Editing a minibinder against a tea plant pectinesterase inhibitor domain

The surface this binder covers is helical and largely polar, with acidic side chains and amides lying beside a small hydrophobic patch. It belongs to a pectinesterase inhibitor domain-containing protein from Camellia sinensis, and the binder is a 75-residue miniprotein. All structures and outcomes here are computed predictions, not measurements, and real binding may differ.

Target sequence: MKSTTDWITEICSKTQNPSLCLQTLPRPSGGDRKALGQISINMTQTNAKQTSNLITSLSKQATDPKLRNIHSMCAENYKDAINNLNQAKNAMNSGDFDGMNAKASAAETDSSICEDGFQRTPKPFQLQQANKKVSELL

Starting binder: MTERERLAARGERILRAVEELVARAPGVDLGQLVAKARRLLDLAKEHPDDPLFLDAAEKVLAAMRERVERVRRSQ

This is the structural model for those sequences.
């Protein structure tokens, strides 16, 4: 079972500045909820943008019409997810944590729709990993 | 009844369910989810032999129901 500290270390190892991340993340006994939410949303946005770019790349290579439909649907959903994460960040920065949770939940739904689409057909490992990572960060 | 006809009927049922949920939950902000469901249903009409977009629209409808239930529980 992973502790909060283990999750914090794992999250921070994936950022461009792990030491700064570790210095700014709240500890289990006194964490700043807003600071943790900001880091989580920012990491999720970065991964969503990377996934969106991967989908665009894969869509250009797809020759099977059914696979193209899946990539097109996923591109639409990741565009929506990025927009929802922007709105979640704005809500959090204005102190609207209920609004933040609603928008983060909407982004998770967006990512989930893409994952469901790929359940019908094999997908590249990189896309499967990217999509799962975004879902887990939400 | 052909597969296209079955999928079109399914799309109409999803749209009706979306509209009914909005009508009976007026205090819940569903606007973005409704817009998403409508976009997916429009795409489904452009791909009448593929259930993909209807499956996605049903997932959005499920998310709408979950939001309504969550708001109801918080009251």
């Amino acid at each position: 079972m992973k502790s909060t500290t283990d999750w914090i270390t794992e999250i921070c190892s994936k950022t461009q500045n792990p030491s700064l991340c570790l210095q700014t993340l709240p500890r289990p006994s006194g964490g700043d909820r807003k600071a943790l939410g900001q880091i989580s949303i920012n990491m999720t946005q970065t991964n969503a943008k990377q996934t969106s770019n991967l989908i665009t790349s894969l869509s250009k290579q797809a020759t099977d019409p059914k696979l193209r439909n899946i990539h097109s649907m996923c591109a639409e959903n990741y565009k929506d997810a990025i927009n929802n994460l922007n709105q979640a960040k704005n809500a959090m920065n204005s102190g609207d944590f209920d609004g933040m949770n609603a928008k983060a939940s909407a982004a998770e739904t967006d990512s989930s729709i893409c994952e469901d689409g790929f359940q019908r057909t094999p997908k590249p490992f990189q896309l499967q990993q990217a999509n799962k990572k975004v879902s887990e960060l939400l | 009844m052909t597969e296209r006809e079955r999928l079109a009927a399914r799309g109409e049922r999803i749209l009706r369910a979306v509209e009914e949920l909005v009508a009976r939950a007026p205090g819940v902000d569903l606007g973005q989810l409704v817009a998403k469901a409508r976009r997916l249903l429009d795409l489904a009409k452009e791909h009448p032999d593929d259930p993909l977009f209807l499956d996605a629209a049903e997932k959005v409808l499920a998310a709408m129901r979950e939001r309504v239930e969550r708001v109801r529980r918080s009251q």

At the start, binder helix 2 presents Gln32 to target Gln87 and Lys103, while its Lys36 and Arg39 meet the acidic cluster of target Glu76, Asp80 and Asp110. Binder His47 and Asp50, in the following loop, lie by target Asn69. Helix 3 sets Leu52 and Phe53 against target Met73, and its Asp55 and Lys59 form salt bridges with target Arg120 and Asp116, respectively. Each step makes one edit to the running best and is compared with it.

Step 1 makes His47Ser in the binder's loop, and the ranking is about the same. Histidine rests against target Asn69, whereas serine only grazes target Lys66. Binder Leu43 and Glu46 pick up contacts with Asn69 as binder Asp50 loses its hydrogen bond there, so neighbours may be compensating. The edit is not kept.

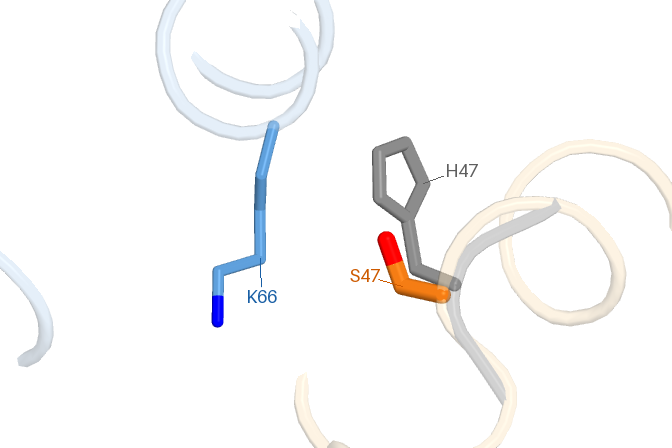
His47Ser near target Lys66, with the old side chain gray, the new one orange and the target residue blue. Each close-up shows one of several predicted models, with close polar atoms joined by dashes; the description keeps to bonds found in a majority of the models.

In step 2, the loop edit Asp50Gln underperforms in silico. Aspartate hydrogen bonds to target Asn69 and forms a salt bridge with target Arg120; neutral glutamine does neither and leans on target Lys66. Binder Leu52 also loses touch with Asn69 and Arg120, suggesting that the aspartate helps seat this end of the starting design. Asp50 stays.

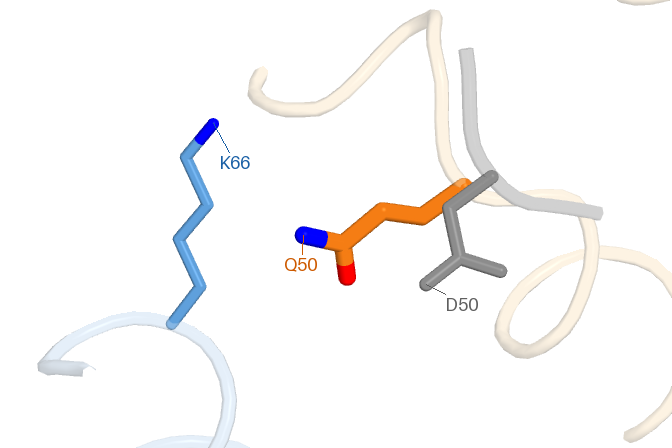
Asp50Gln, shown with target Lys66.

Step 3, Phe53Leu in helix 3, gives a large predicted loss and is dropped. The phenylalanine ring lies against target Asn69 and Met73, while the leucine variant cannot be placed reliably on the target. A smaller, branched side chain may fail to replace the ring's broad surface, though there are no dependable new contacts to confirm this.

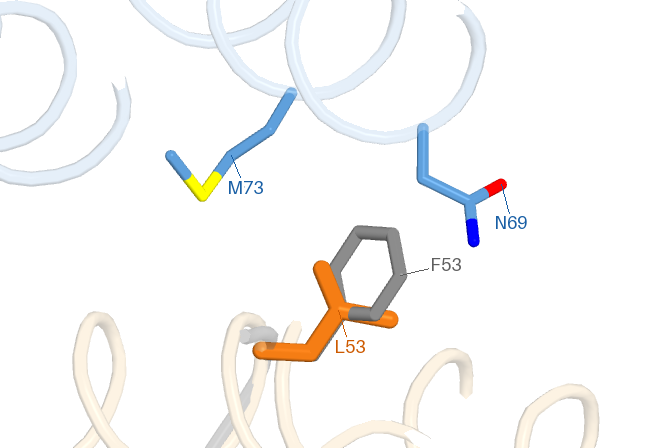
Phe53Leu laid onto the earlier design's pose, with target Asn69 and Met73.

For Lys59Asn in helix 3, step 4, the predicted effect is negative. Lysine stretches along target Ser112, Ile113 and Asp116, hydrogen bonding to the serine and pairing with the aspartate. The variant's placement is uncertain, but asparagine plausibly lacks both the reach and the charge for this job. Lys59 stays.

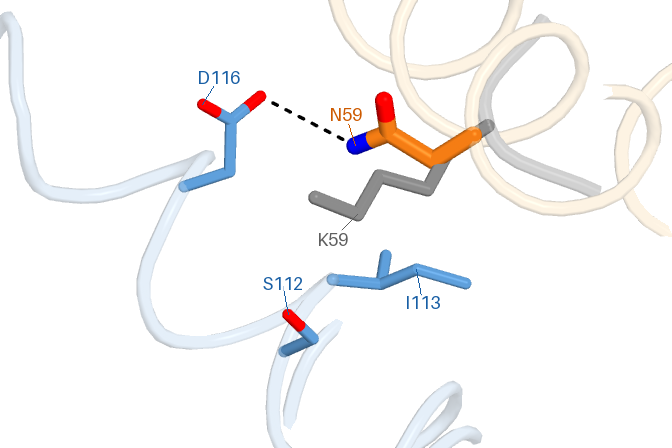
Lys59Asn beside target Ser112, Ile113 and Asp116.

Step 5 brings Gln32Arg to helix 2, with no clear predicted change. Hydrogen bonds to target Gln87 and Lys103 give way to a salt bridge with target Asp80, and the binder shifts. Binder Arg39 loses its own bridge to Asp80, so the new charge seems to trade one pairing for another. The starting design remains the running best.

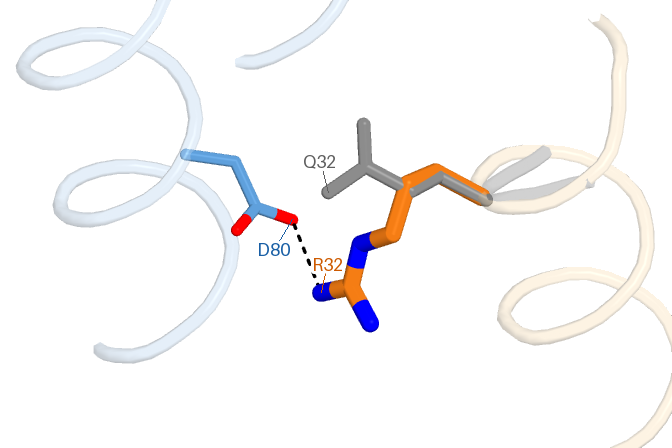
Gln32Arg, shown with target Asp80.

Step 6, Ala63Gln in helix 3, ranks better. Alanine scarcely reaches target Thr109, while the longer glutamine settles against it, and binder Ala56 comes into contact with target Ile113. The fuller coverage probably outweighs the lost hydrogen bond between binder Asp50 and target Asn69, and the approach of binder Arg67 to the similarly charged target Lys103. The edit is carried forward.

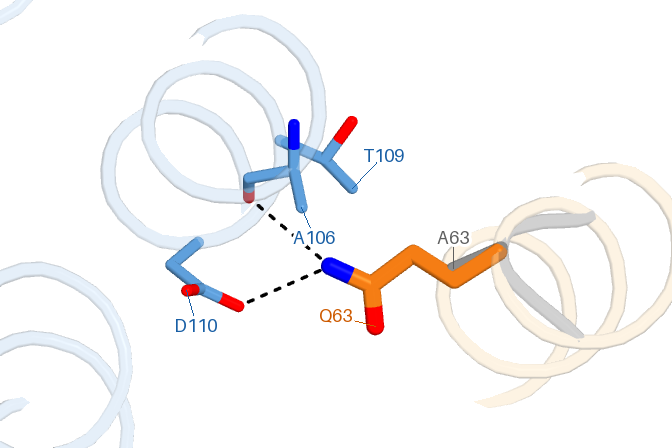
Ala63Gln with target Ala106, Thr109 and Asp110.

With Leu40Met in helix 2, step 7 yields a predicted gain and becomes the running best. The local contacts do not explain it: leucine sits against target Met73, and methionine only brushes target Glu76 and Asn77. Farther away, binder Gln63 acquires hydrogen bonds to target Ser105 and Thr109, so the flexible methionine may act indirectly, by letting the helices settle differently.

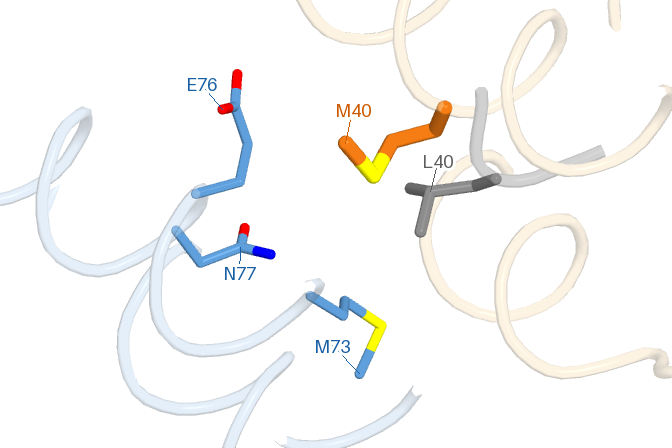
Leu40Met among target Met73, Glu76 and Asn77.

Step 8 tries His47Asn in the loop and comes out level with the running best. Histidine now makes only glancing contact with target Asn69, and asparagine is similarly loose against target Lys66 and Asn69. Binder Lys36, Arg39 and Met40 gain packing contacts while binder Gln32 loses its hydrogen bonds, changes that may cancel. His47 stays.

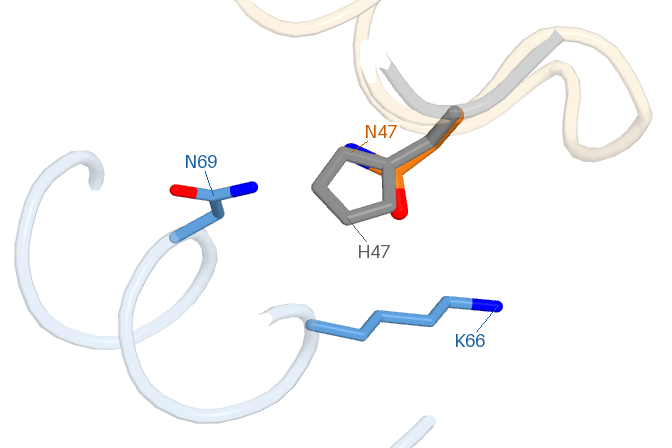
His47Asn near target Lys66 and Asn69.

His47Leu, step 9, ranks far worse and is discarded. The histidine's faint contact with target Asn69 seems too little to account for this, and the variant has no trustworthy position on the target. Since serine and asparagine are both tolerated, the loop may need a polar residue here for its own shape or solvation.

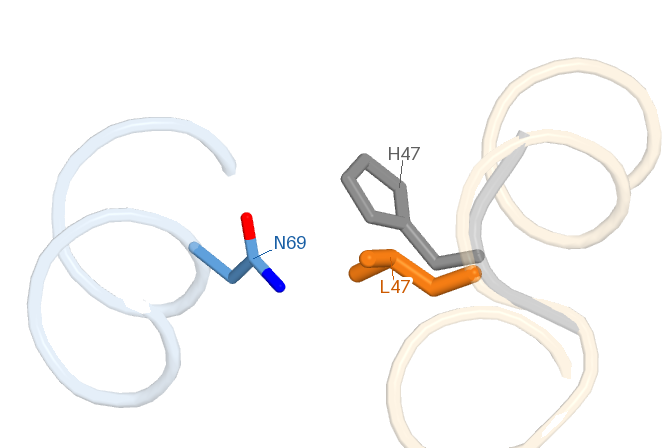
His47Leu laid onto the earlier design's pose, with target Asn69.

In step 10, Leu52Ile in helix 3 is neutral in silico. Both isomers nestle against target Asn69, Ile70 and Met73, which suggests that this patch accepts either branching pattern at this size. Added contacts elsewhere, including binder Ala56 with target Ile113, bring no clear advantage, and leucine is retained.

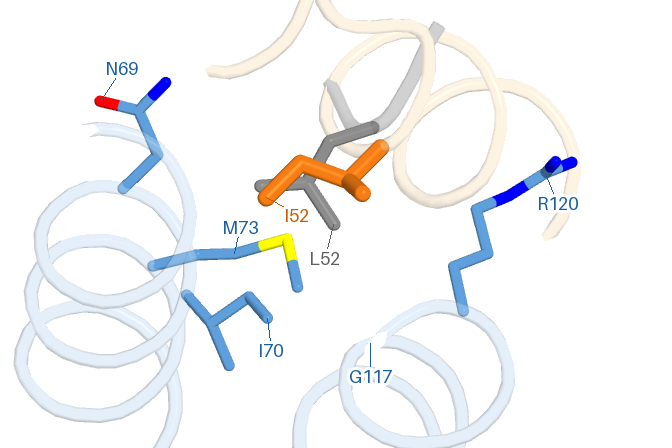
Leu52Ile with target Asn69, Ile70, Met73, Gly117 and Arg120.

Step 11 makes Leu43Gln in helix 2, which outperforms the running best in silico. Leucine has no consistent contact with the target, whereas glutamine hydrogen bonds to target Glu76. An amide can donate to a carboxylate where a hydrocarbon offers nothing, and this added bond at the acidic cluster is the likely source of the gain. The edit is kept.

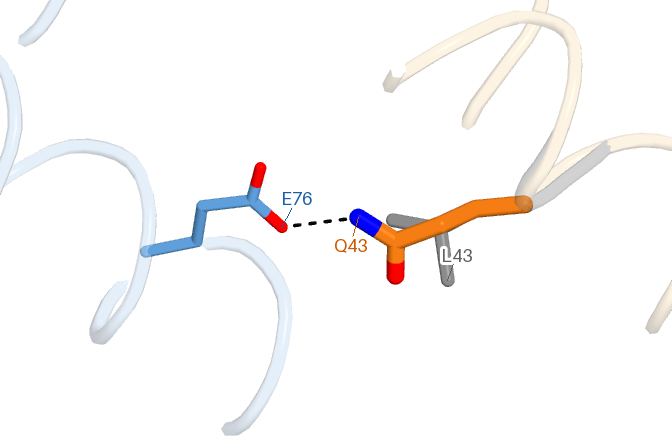
Leu43Gln, shown with target Glu76.

The predicted effect of step 12, Gln63Leu in helix 3, is strongly negative. In the running best, glutamine hydrogen bonds to both the backbone and side chain of target Ser105 and fits against Ser105, Ala106 and Thr109. Leucine keeps only the Thr109 contact, and binder Arg67 loses its hydrogen bond to the backbone of target Ala102. With alanine also ranking below glutamine, the position appears to need the polar tip as well as the length. Gln63 stays.

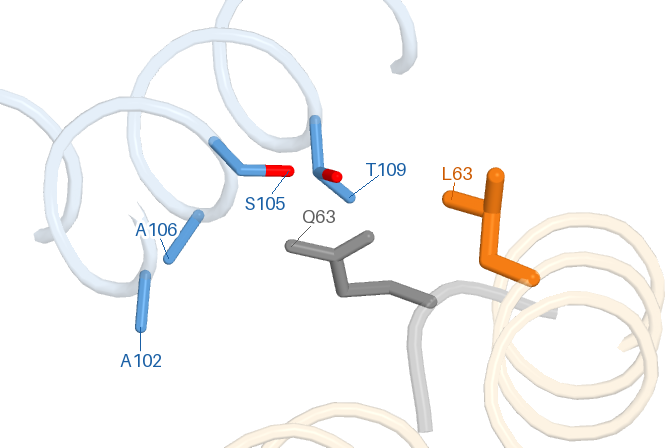
Gln63Leu with target Ala102, Ser105, Ala106 and Thr109.

Step 13, Lys36His in helix 2, leaves the ranking essentially unchanged. Lysine hydrogen bonds to target Asn77 and forms salt bridges with target Asp80 and Asp110; histidine hydrogen bonds to Asn77 and Asp80. Hydrogen bonding may suffice here, perhaps helped by a bond gained between binder Lys59 and target Ser112. The edit is not adopted.

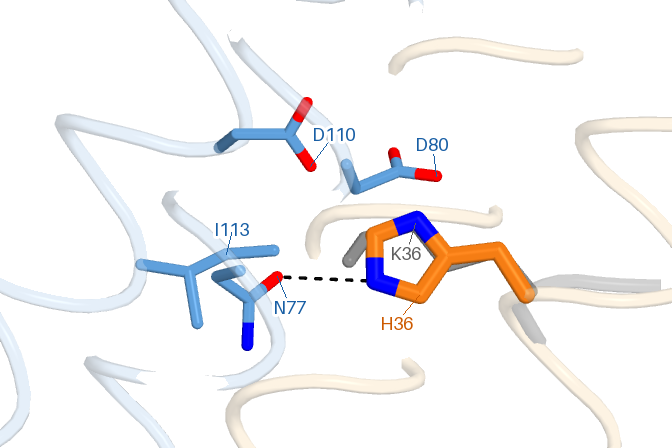
Lys36His among target Asn77, Asp80, Asp110 and Ile113.

Arg70Asn, toward the end of binder helix 3, gives neither a predicted gain nor a loss in step 14. Arginine just skims target Ser105, and asparagine makes no lasting contact. The position seems to lie outside the working interface, and the running best is unchanged.

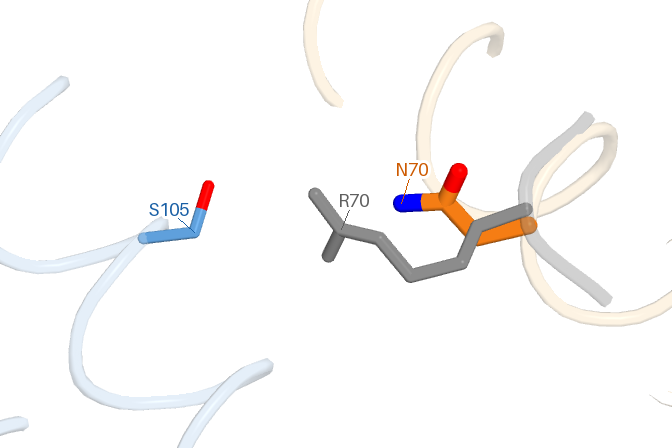
Arg70Asn near target Ser105.

Step 15 puts Asp55Trp in helix 3 and underperforms by a wide margin in silico. The salt bridge to target Arg120 is replaced by a bulky ring lying across target Ile113, Asp116 and Arg120. Along the same binder helix, Lys59, Gln63 and Arg67 each lose a contact, so tryptophan may unseat the helix as well as remove a charge pair. Asp55 stays.

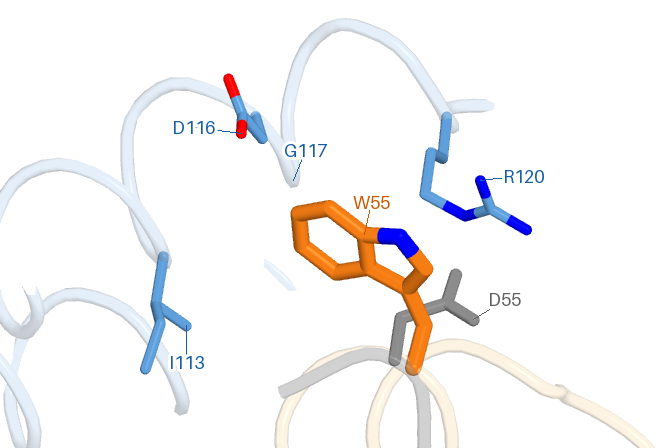
Asp55Trp with target Ile113, Asp116, Gly117 and Arg120.

In step 16, Leu52Phe in helix 3 produces a large predicted loss and is set aside. Phenylalanine keeps leucine's contact with target Met73 but leaves target Asn69 and Ile70 for Asp116 and Gly117. The hydrogen bonds from binder Gln43 to target Glu76 and from binder Gln32 to target Asn84 also disappear. Given that isoleucine is tolerated, the ring is probably too large or too rigid for this spot.

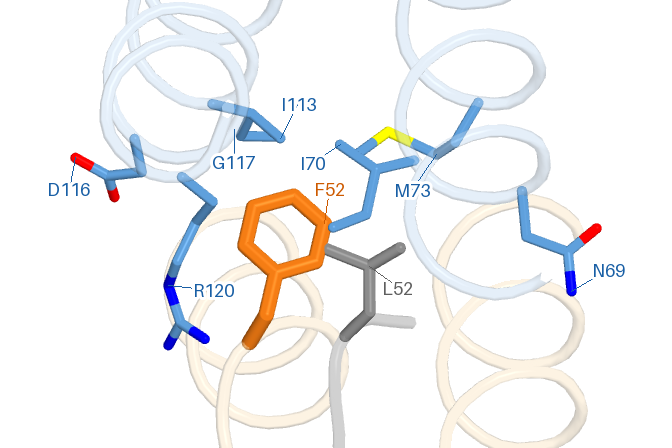
Leu52Phe with target Asn69, Ile70, Met73, Ile113, Asp116, Gly117 and Arg120.

The best design overall is the one from step 11, carrying Leu40Met, Leu43Gln and Ala63Gln. It ranks far better than the start, and its interface is predicted with confidence.

Final binder: MTERERLAARGERILRAVEELVARAPGVDLGQLVAKARRMLDQAKEHPDDPLFLDAAEKVLAQMRERVERVRRSQ

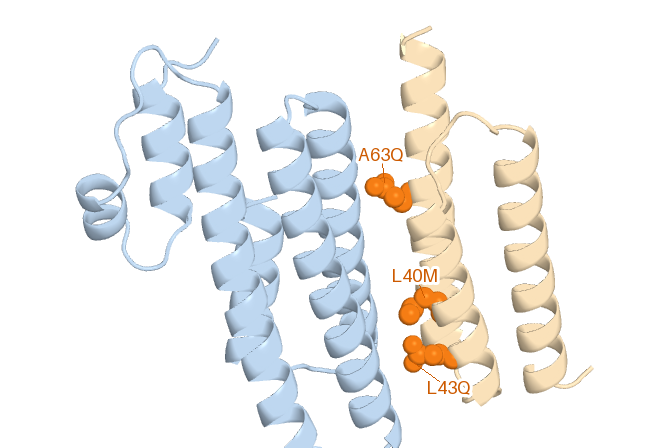
The whole final complex, with the target pale blue, the binder pale orange and the side chains that differ from the start as orange spheres.

Against this target, the predictions favor a compact hydrophobic contact surrounded by polar side chains long enough to reach their partners. Over target Met73, they favor a medium aliphatic residue at binder position 52 and phenylalanine at 53. Nearby, they favor aspartate at binder 55 for target Arg120 and lysine at binder 59 for target Asp116. Glutamine is preferred at binder 63, facing target Ser105 and Thr109, and at binder 43, facing target Glu76. Methionine at binder 40 helps for less clear reasons.

Binder positions 32, 36 and 47 accept the polar alternatives tried, and 70 appears to matter little. Binder Arg39 pairs with the target's acidic cluster, but no edit tests it. The changes to avoid in the binder, by these predictions, are bulky aromatics at 52 or 55, leucine at 47, 53 or 63, and neutral amides in place of the charges at 50 or 59.